The target is a Clp R domain-containing protein from Burkholderia, possibly a single domain of it, with this sequence: MMLVDLAPLMNRLNAYTRRALGKGIGQCVAYGQYEISVEHLLVNLLDDDQADIPLLLHGRNVDAALVRHAIRQSIETRRTGNVGRPAFSPLLYDLLQDAWLIASVNLNESCIRSGAIMLALVARWNYYSLGKYAPTLGKLDRNLMRREFRQIRDVSIEAHLHVCVAG

The site is a mostly helical surface with adjoining loops, offering both nonpolar and positively charged side chains. The binder is a 119-residue nanobody that starts as: EVQLVESGGGLVQPGGSLRLSCAASGRTSSIDVMGWFRQAPGQEREFVALIVYWWNEADYSDSAKGRFTISRDNAKNTVYLQMNSLKPEDTGVYFCAAILLGPDPGVYWGQGTQVTVSS

The predicted pose of the binder on its target:
């Protein structure tokens, strides 16, 4: 459900998260796919092992490479043949709204960092869980994940990305 | 809106090189990703390369890796594709694309420039 306008929401992304979304859109176009999905964003958020999500997964003894592989497989099964503009998934939009609420209200962050996106996925994993990667994420303890975020918050490459990329 | 104009295409022999240019105009400050795609007759558009502005990160298709280089000149709002070691299968119309996440999110395409690799 669209509670806020898309453009102002996009302007709350930190540089790492905005990079990942832009790259995911580019990949969706490259594959000729119809819908820009949570998977397109998440696979690119896993690119740097020193960013929030890989650090959180490591702290919870979840193999980030296995998660990345499962997400890629989910992307590869999607319908292709689109020669036009892909559409944003409703789930992707909902995820970014949830992540903004977590970042701003719970984490006192000025921008959406990828750790907030992971916390949103865990908080509502039944709503967001799709494809082969869902069982791995569905076993994460929400309370321990919040504590783990506090441990990695200052050592992540995202720790110093305080300026959101505004349009 | 963003407008894209490709140039630099032409006829080249196998093993040769070409440098494509994509000049962007309009709301260029909002561009997050620039990319190159190609389309041979009767085939679907194929990804070649992209560059992420905020991270200055390039990514390539398997067929482009090691032969093609994407780069940018922010002062000219222009993105380049240096294509070396060209093969007949590289023949097609090359399109520039801009991906925006700002006030008018979407993908914007240029008109294309023809690249022909033949002996």

All structures and binding changes here are computed predictions, not measurements. Each candidate makes one swap in the reference, meaning the best design so far. Numbering runs sequentially along each chain and follows no antibody scheme. CDR1, CDR2 and CDR3 are the binder's variable loops.

Problem: The binder's I99, in CDR3, rests against the target's I25. If I to S at position 99 is the only change, does predicted binding stay the same?

Solution: No, it falls sharply, and the starting design remains the reference. The candidate cannot be placed reliably, so its contacts are unknown. Small, polar serine probably cannot replace isoleucine against a nonpolar neighbour.

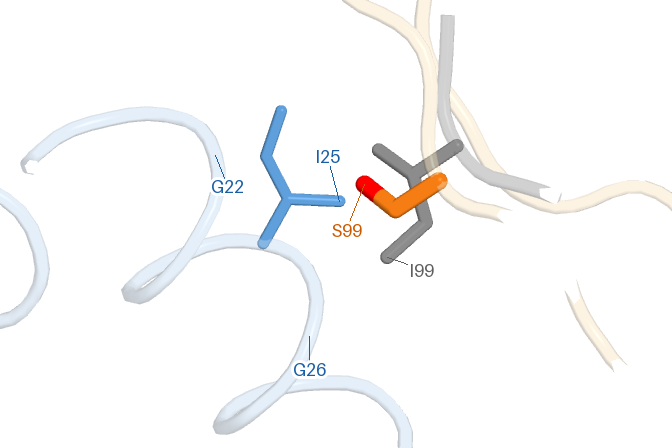
I to S at position 99, with the old side chain gray, the new one orange, and target residues G22, I25 and G26 blue. Throughout, dashed lines are the polar contacts of just the one model drawn; only those that persist from model to model count as bonds in the text.

Problem: I to G at position 99 replaces the same isoleucine beside the target's I25. Is this candidate predicted to bind worse than the reference?

Solution: Yes, it is worse in the prediction and is dropped. No dependable bound arrangement emerges. Glycine has no side chain, so lost nonpolar contact is again a likely cause.

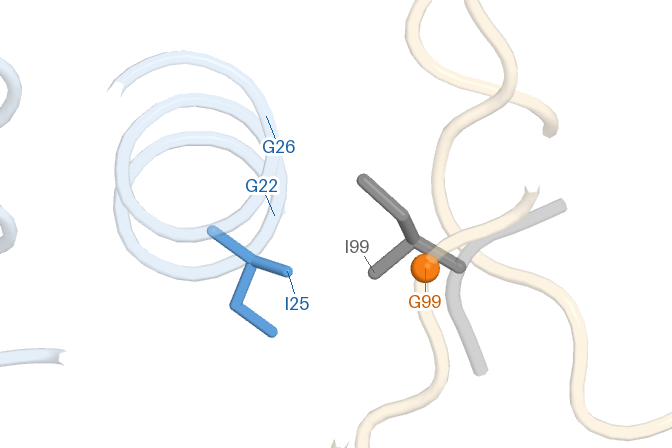
I to G at position 99, with target residues G22, I25 and G26.

Problem: The binder's G106, in CDR3, only grazes R85 in a target loop. Is G to W at position 106 worth pursuing?

Solution: Yes, it is predicted to bind better and becomes the reference. Tryptophan lies against R85, and the binder's P105 gains the target's I36 and F88, although its W54 leaves the target's R18. A broad aromatic ring suits arginine's flat, charged end and may also settle CDR3.

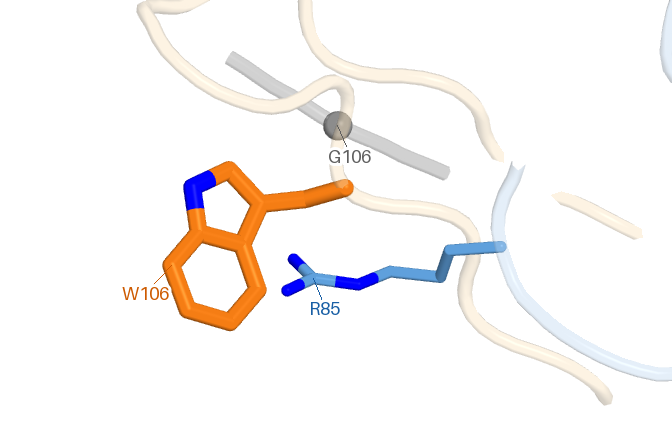
G to W at position 106, with target residue R85.

Problem: The binder's L101, in CDR3, nestles among the target's M10, R18 and I25. Does L to E at position 101 leave predicted binding unchanged?

Solution: No, it drops steeply, and leucine stays. The candidate's placement is too uncertain to give contacts. Although R18 is positive, this patch is largely nonpolar, and burying a charge there is probably costly.

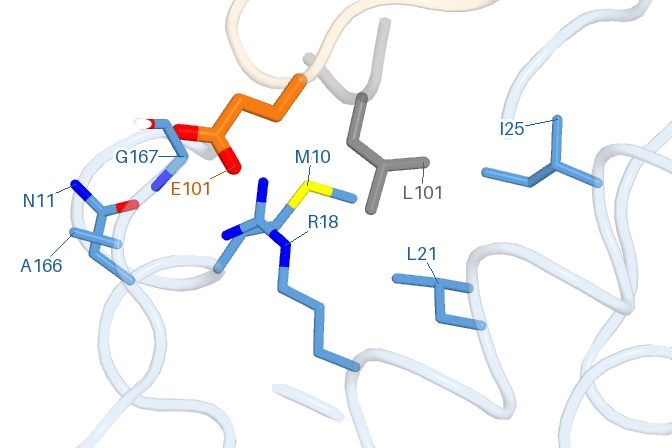
L to E at position 101, overlaid on the earlier design's pose, with target residues including M10, R18, L21 and I25.

Problem: S to F at position 29 alters a CDR1 residue that just brushes the target's last residue, G167. Is the candidate expected to bind worse?

Solution: No, it is predicted to be about equivalent, and the reference stands. Phenylalanine also only brushes G167, while the binder's V107 loses contact with the target's V29. The ring apparently finds little surface to cover.

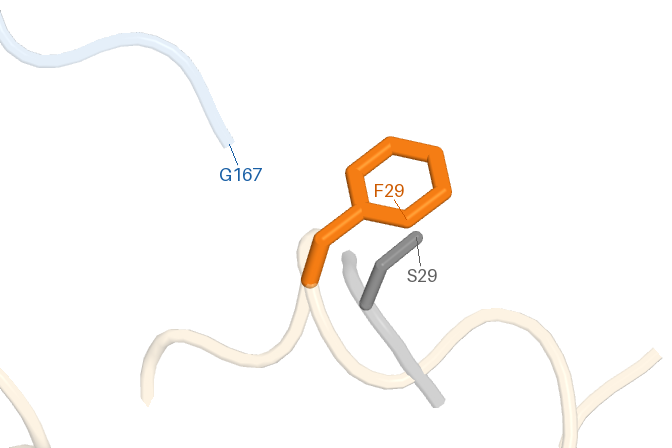
S to F at position 29, with target residue G167.

Problem: L to F at position 101 puts a ring where leucine meets the target's M10, R18 and I25. Is this candidate worth pursuing?

Solution: No, its computed binding is weaker, so it is set aside. Phenylalanine keeps those partners and adds the target's L21 and G22. The contacts do not explain the decline, though a rigid ring may fit less comfortably than leucine.

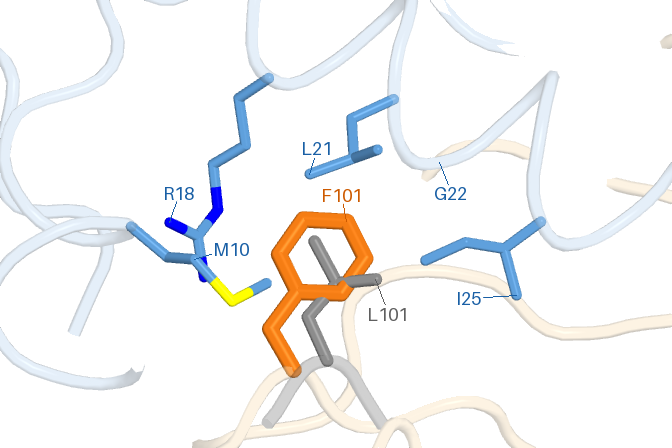
L to F at position 101, with target residues M10, R18, L21, G22 and I25.

Problem: The binder's W54, in CDR2, leans on V165 and G167 in the target's tail. With W to I at position 54 as the sole difference, does predicted binding hold steady?

Solution: No, it rises, and this candidate, which also carries W106, becomes the reference. Isoleucine keeps V165 and reaches the target's helical A15 and R19, while the binder's V107 loses the target's V29. The compact side chain seems to fit closer to the helix.

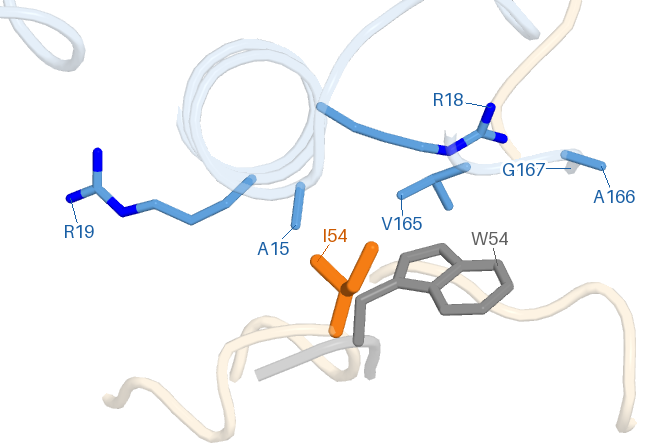
W to I at position 54, with target residues including A15, R19, V165 and G167.

Problem: The binder's L101 now touches the target's M10, R18, G22 and I25. Does L to Y at position 101 make a worse binder in the model?

Solution: Yes, predicted binding is far worse, and leucine is retained. Tyrosine trades G22 for the target's L21, and the binder's V107 regains the target's V29. Taken with glutamate and phenylalanine, this suggests that the patch disfavors both polarity and aromatic bulk.

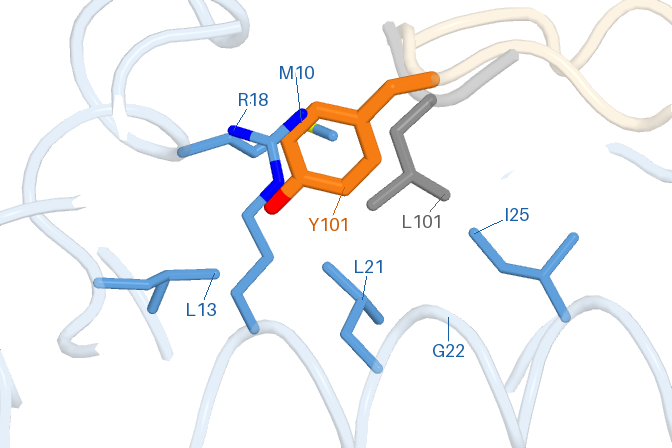
L to Y at position 101, with target residues including M10, R18, L21, G22 and I25.

Problem: The binder's P105, in CDR3, sits against the target's I25, I36 and F88. Is P to T at position 105 worth taking further?

Solution: Not for binding, which is predicted to be about the same, so proline stays. Threonine keeps only I36, while the binder's V107 picks up the target's V29. That gain may offset the losses.

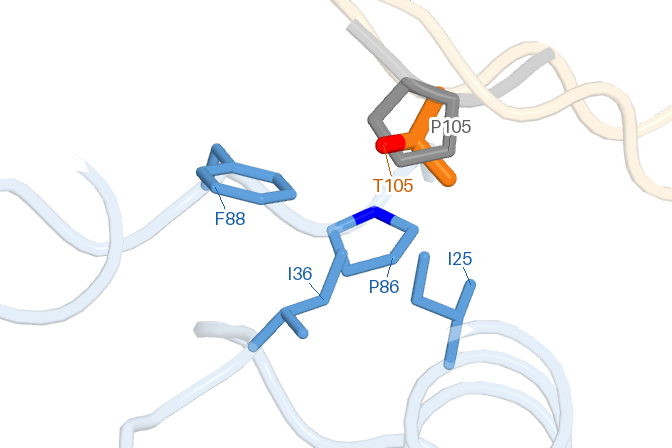
P to T at position 105, with target residues I25, I36, P86 and F88.

Problem: The binder's E57, in CDR2, forms salt bridges with the target's R19 and K23 but lies near its negatively charged D47. Is predicted binding the same after E to R at position 57?

Solution: No, it decreases, and glutamate is kept. Arginine loses the bridges and merely skims the target's I157 and L161. The binder shifts, rearranging contacts along the target's G22, K23, G26 and A30. Repulsion from R19 and K23 probably outweighs any relief near D47.

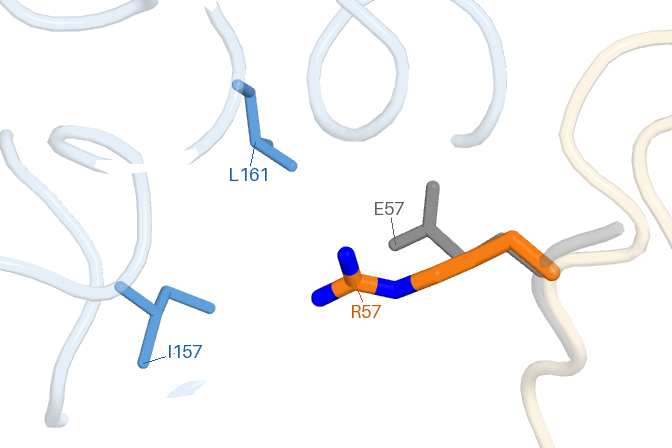
E to R at position 57, with the old binder overlaid on the new pose, beside target residues I157 and L161.

Problem: The binder's W55, in CDR2, covers the target's A15, Y16 and R19. Is a candidate with W to F at position 55 predicted to bind worse?

Solution: No, it comes out roughly equal, and the reference is unchanged. Phenylalanine holds A15 and R19 without Y16, and the binder's I54 gains the target's R18. A smaller aromatic ring appears sufficient.

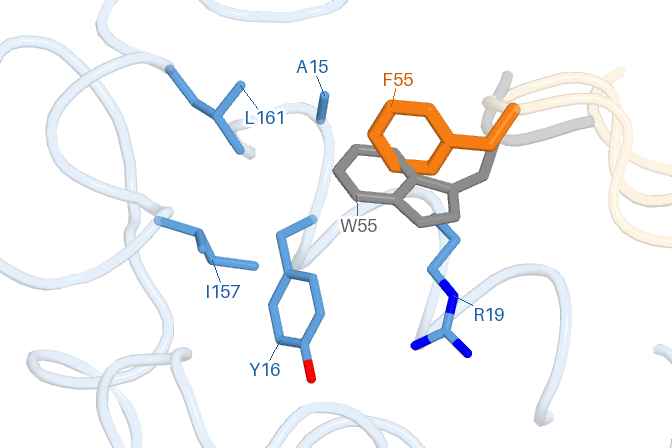
W to F at position 55, with target residues including A15, Y16 and R19.

Problem: In the current reference, the binder's I99 contacts the target's V29 as well as I25. Is I to G at position 99 worth pursuing in this setting?

Solution: No, it is predicted to bind far worse and is discarded. Again there is no trustworthy placement. The penalty exceeds that of the earlier glycine swap, perhaps because isoleucine now supports more of the interface.

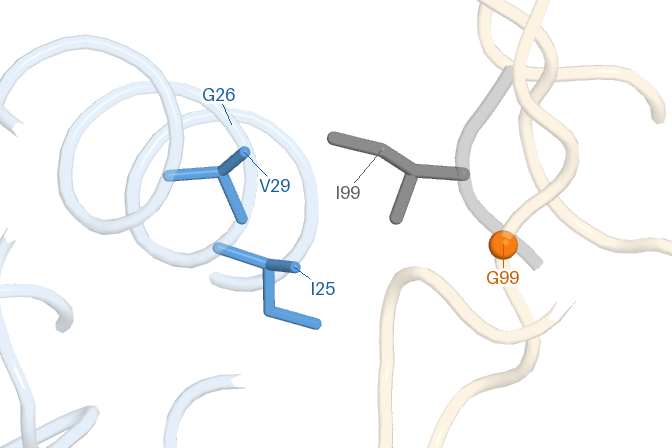
I to G at position 99, with target residues I25, G26 and V29.

Problem: The binder's V107, in CDR3, makes only glancing contact with the target's V29, R85 and P86. Does V to N at position 107 leave predicted binding where it is?

Solution: No, it falls greatly, so valine stays. The candidate has no reliable docked position, and valine's light contacts do not explain so large a loss. Valine may help shape CDR3 in a way that polar asparagine cannot.

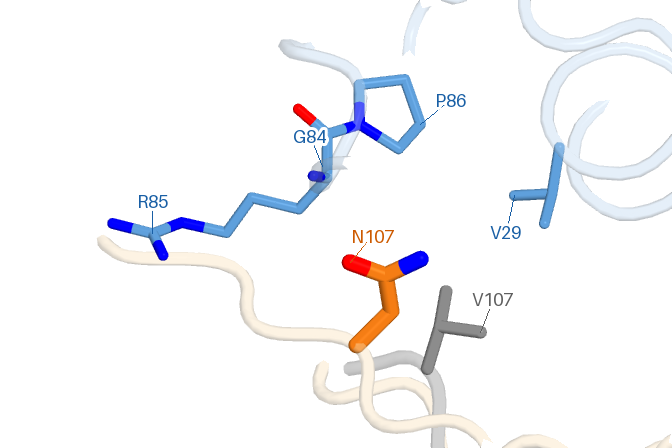
V to N at position 107, with target residues V29, G84, R85 and P86.

Problem: D to A at position 104 removes a negative charge from CDR3 that scarcely reaches the target's R85. Is this candidate expected to be the weaker binder?

Solution: Yes, it is modelled as much weaker and is not kept. Alanine lies against R85, but the binder moves: its V33, F47 and L50 lose the target's G22, A30 and G26, respectively, as new framework contacts form. Aspartate may steady the loop or attract R85 from a distance.

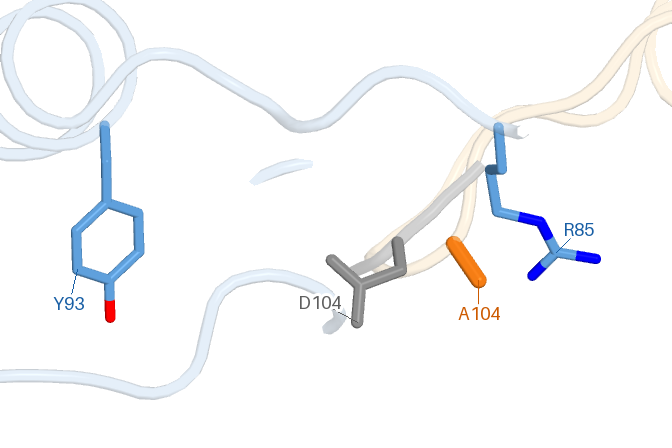
D to A at position 104, with target residues R85 and Y93.

Problem: The binder's W106 rests on the target's R85. Does W to A at position 106 merit pursuit?

Solution: No, predicted binding is far poorer, and tryptophan remains. Alanine hardly reaches R85, and the binder repositions. Its V107 gains the target's V29, but losses include the salt bridge from its E57 to the target's K23. Since glycine also does less well here, the large ring probably acts as an anchor.

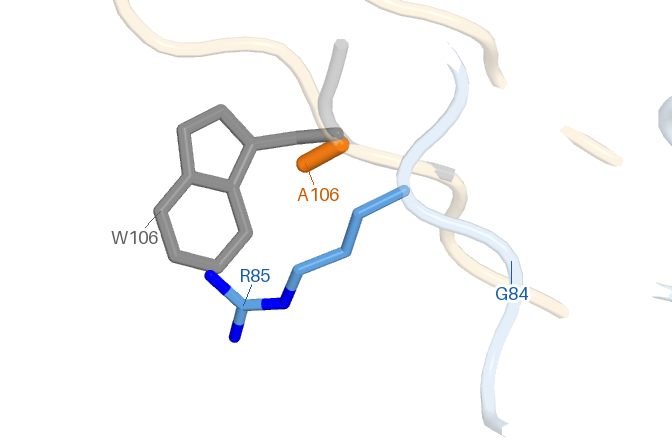
W to A at position 106, with the old binder overlaid on the new pose, beside target residues G84 and R85.

Problem: W to D at position 55 puts an acid where tryptophan meets the target's A15, Y16 and R19. With only this swap, does predicted binding remain the same?

Solution: No, it declines, and the reference holds. Aspartate forms a salt bridge with R19 but gives up A15 and Y16. The binder's I54, D59 and L101 also lose packing against the target's A15, K23 and M10, respectively. As phenylalanine is tolerated, aromatic coverage seems more valuable here than an added charge pair.

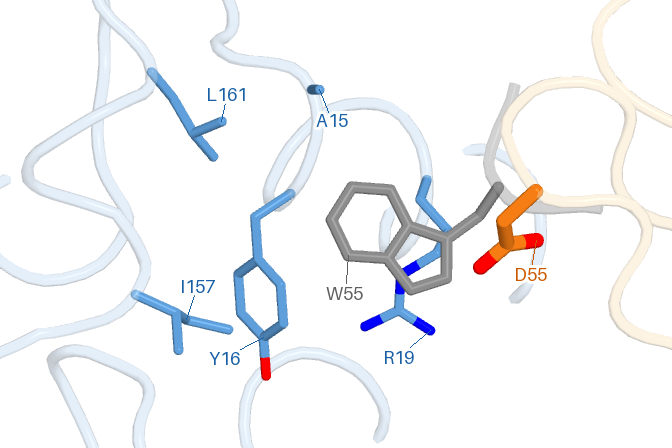
W to D at position 55, with target residues including A15, Y16 and R19.

The best design combines G to W at position 106 with W to I at position 54. It is predicted to bind far better than the start, with moderate confidence in the modelled interface. Its sequence is: EVQLVESGGGLVQPGGSLRLSCAASGRTSSIDVMGWFRQAPGQEREFVALIVYIWNEADYSDSAKGRFTISRDNAKNTVYLQMNSLKPEDTGVYFCAAILLGPDPWVYWGQGTQVTVSS

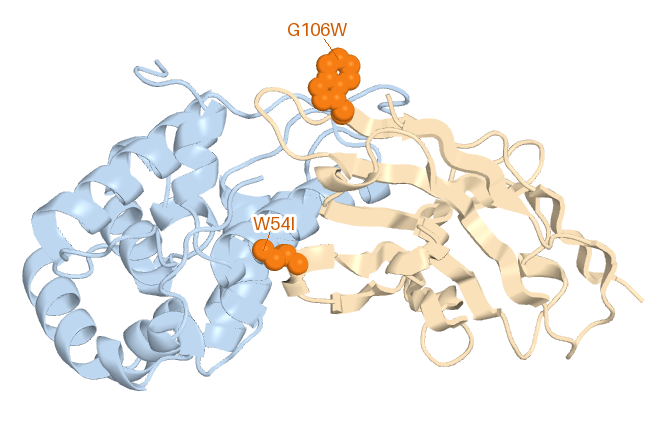
The whole final complex, with the target pale blue, the binder pale orange, and the binder's changed side chains, I54 and W106, as orange spheres.

Against this target, the predictions favor a CDR3 with branched nonpolar side chains on the helical surface: I99 against the target's I25 and V29, and L101 among its M10, R18, G22 and I25. They also favor tryptophan at binder position 106 against the target's R85, and keeping the binder's D104 and V107 despite their sparse contacts.

In CDR2, they favor compact, nonpolar I54 and an aromatic ring at 55, both over the target's A15 and R19, with acidic E57 facing the target's R19 and K23. Binder positions 29 and 105 each tolerate the swap tried. The changes to avoid in the binder are shrinking 99 or 106, putting an acid or aromatic ring at 101, reversing the charge at 57, and introducing aspartate at 55, alanine at 104 or asparagine at 107.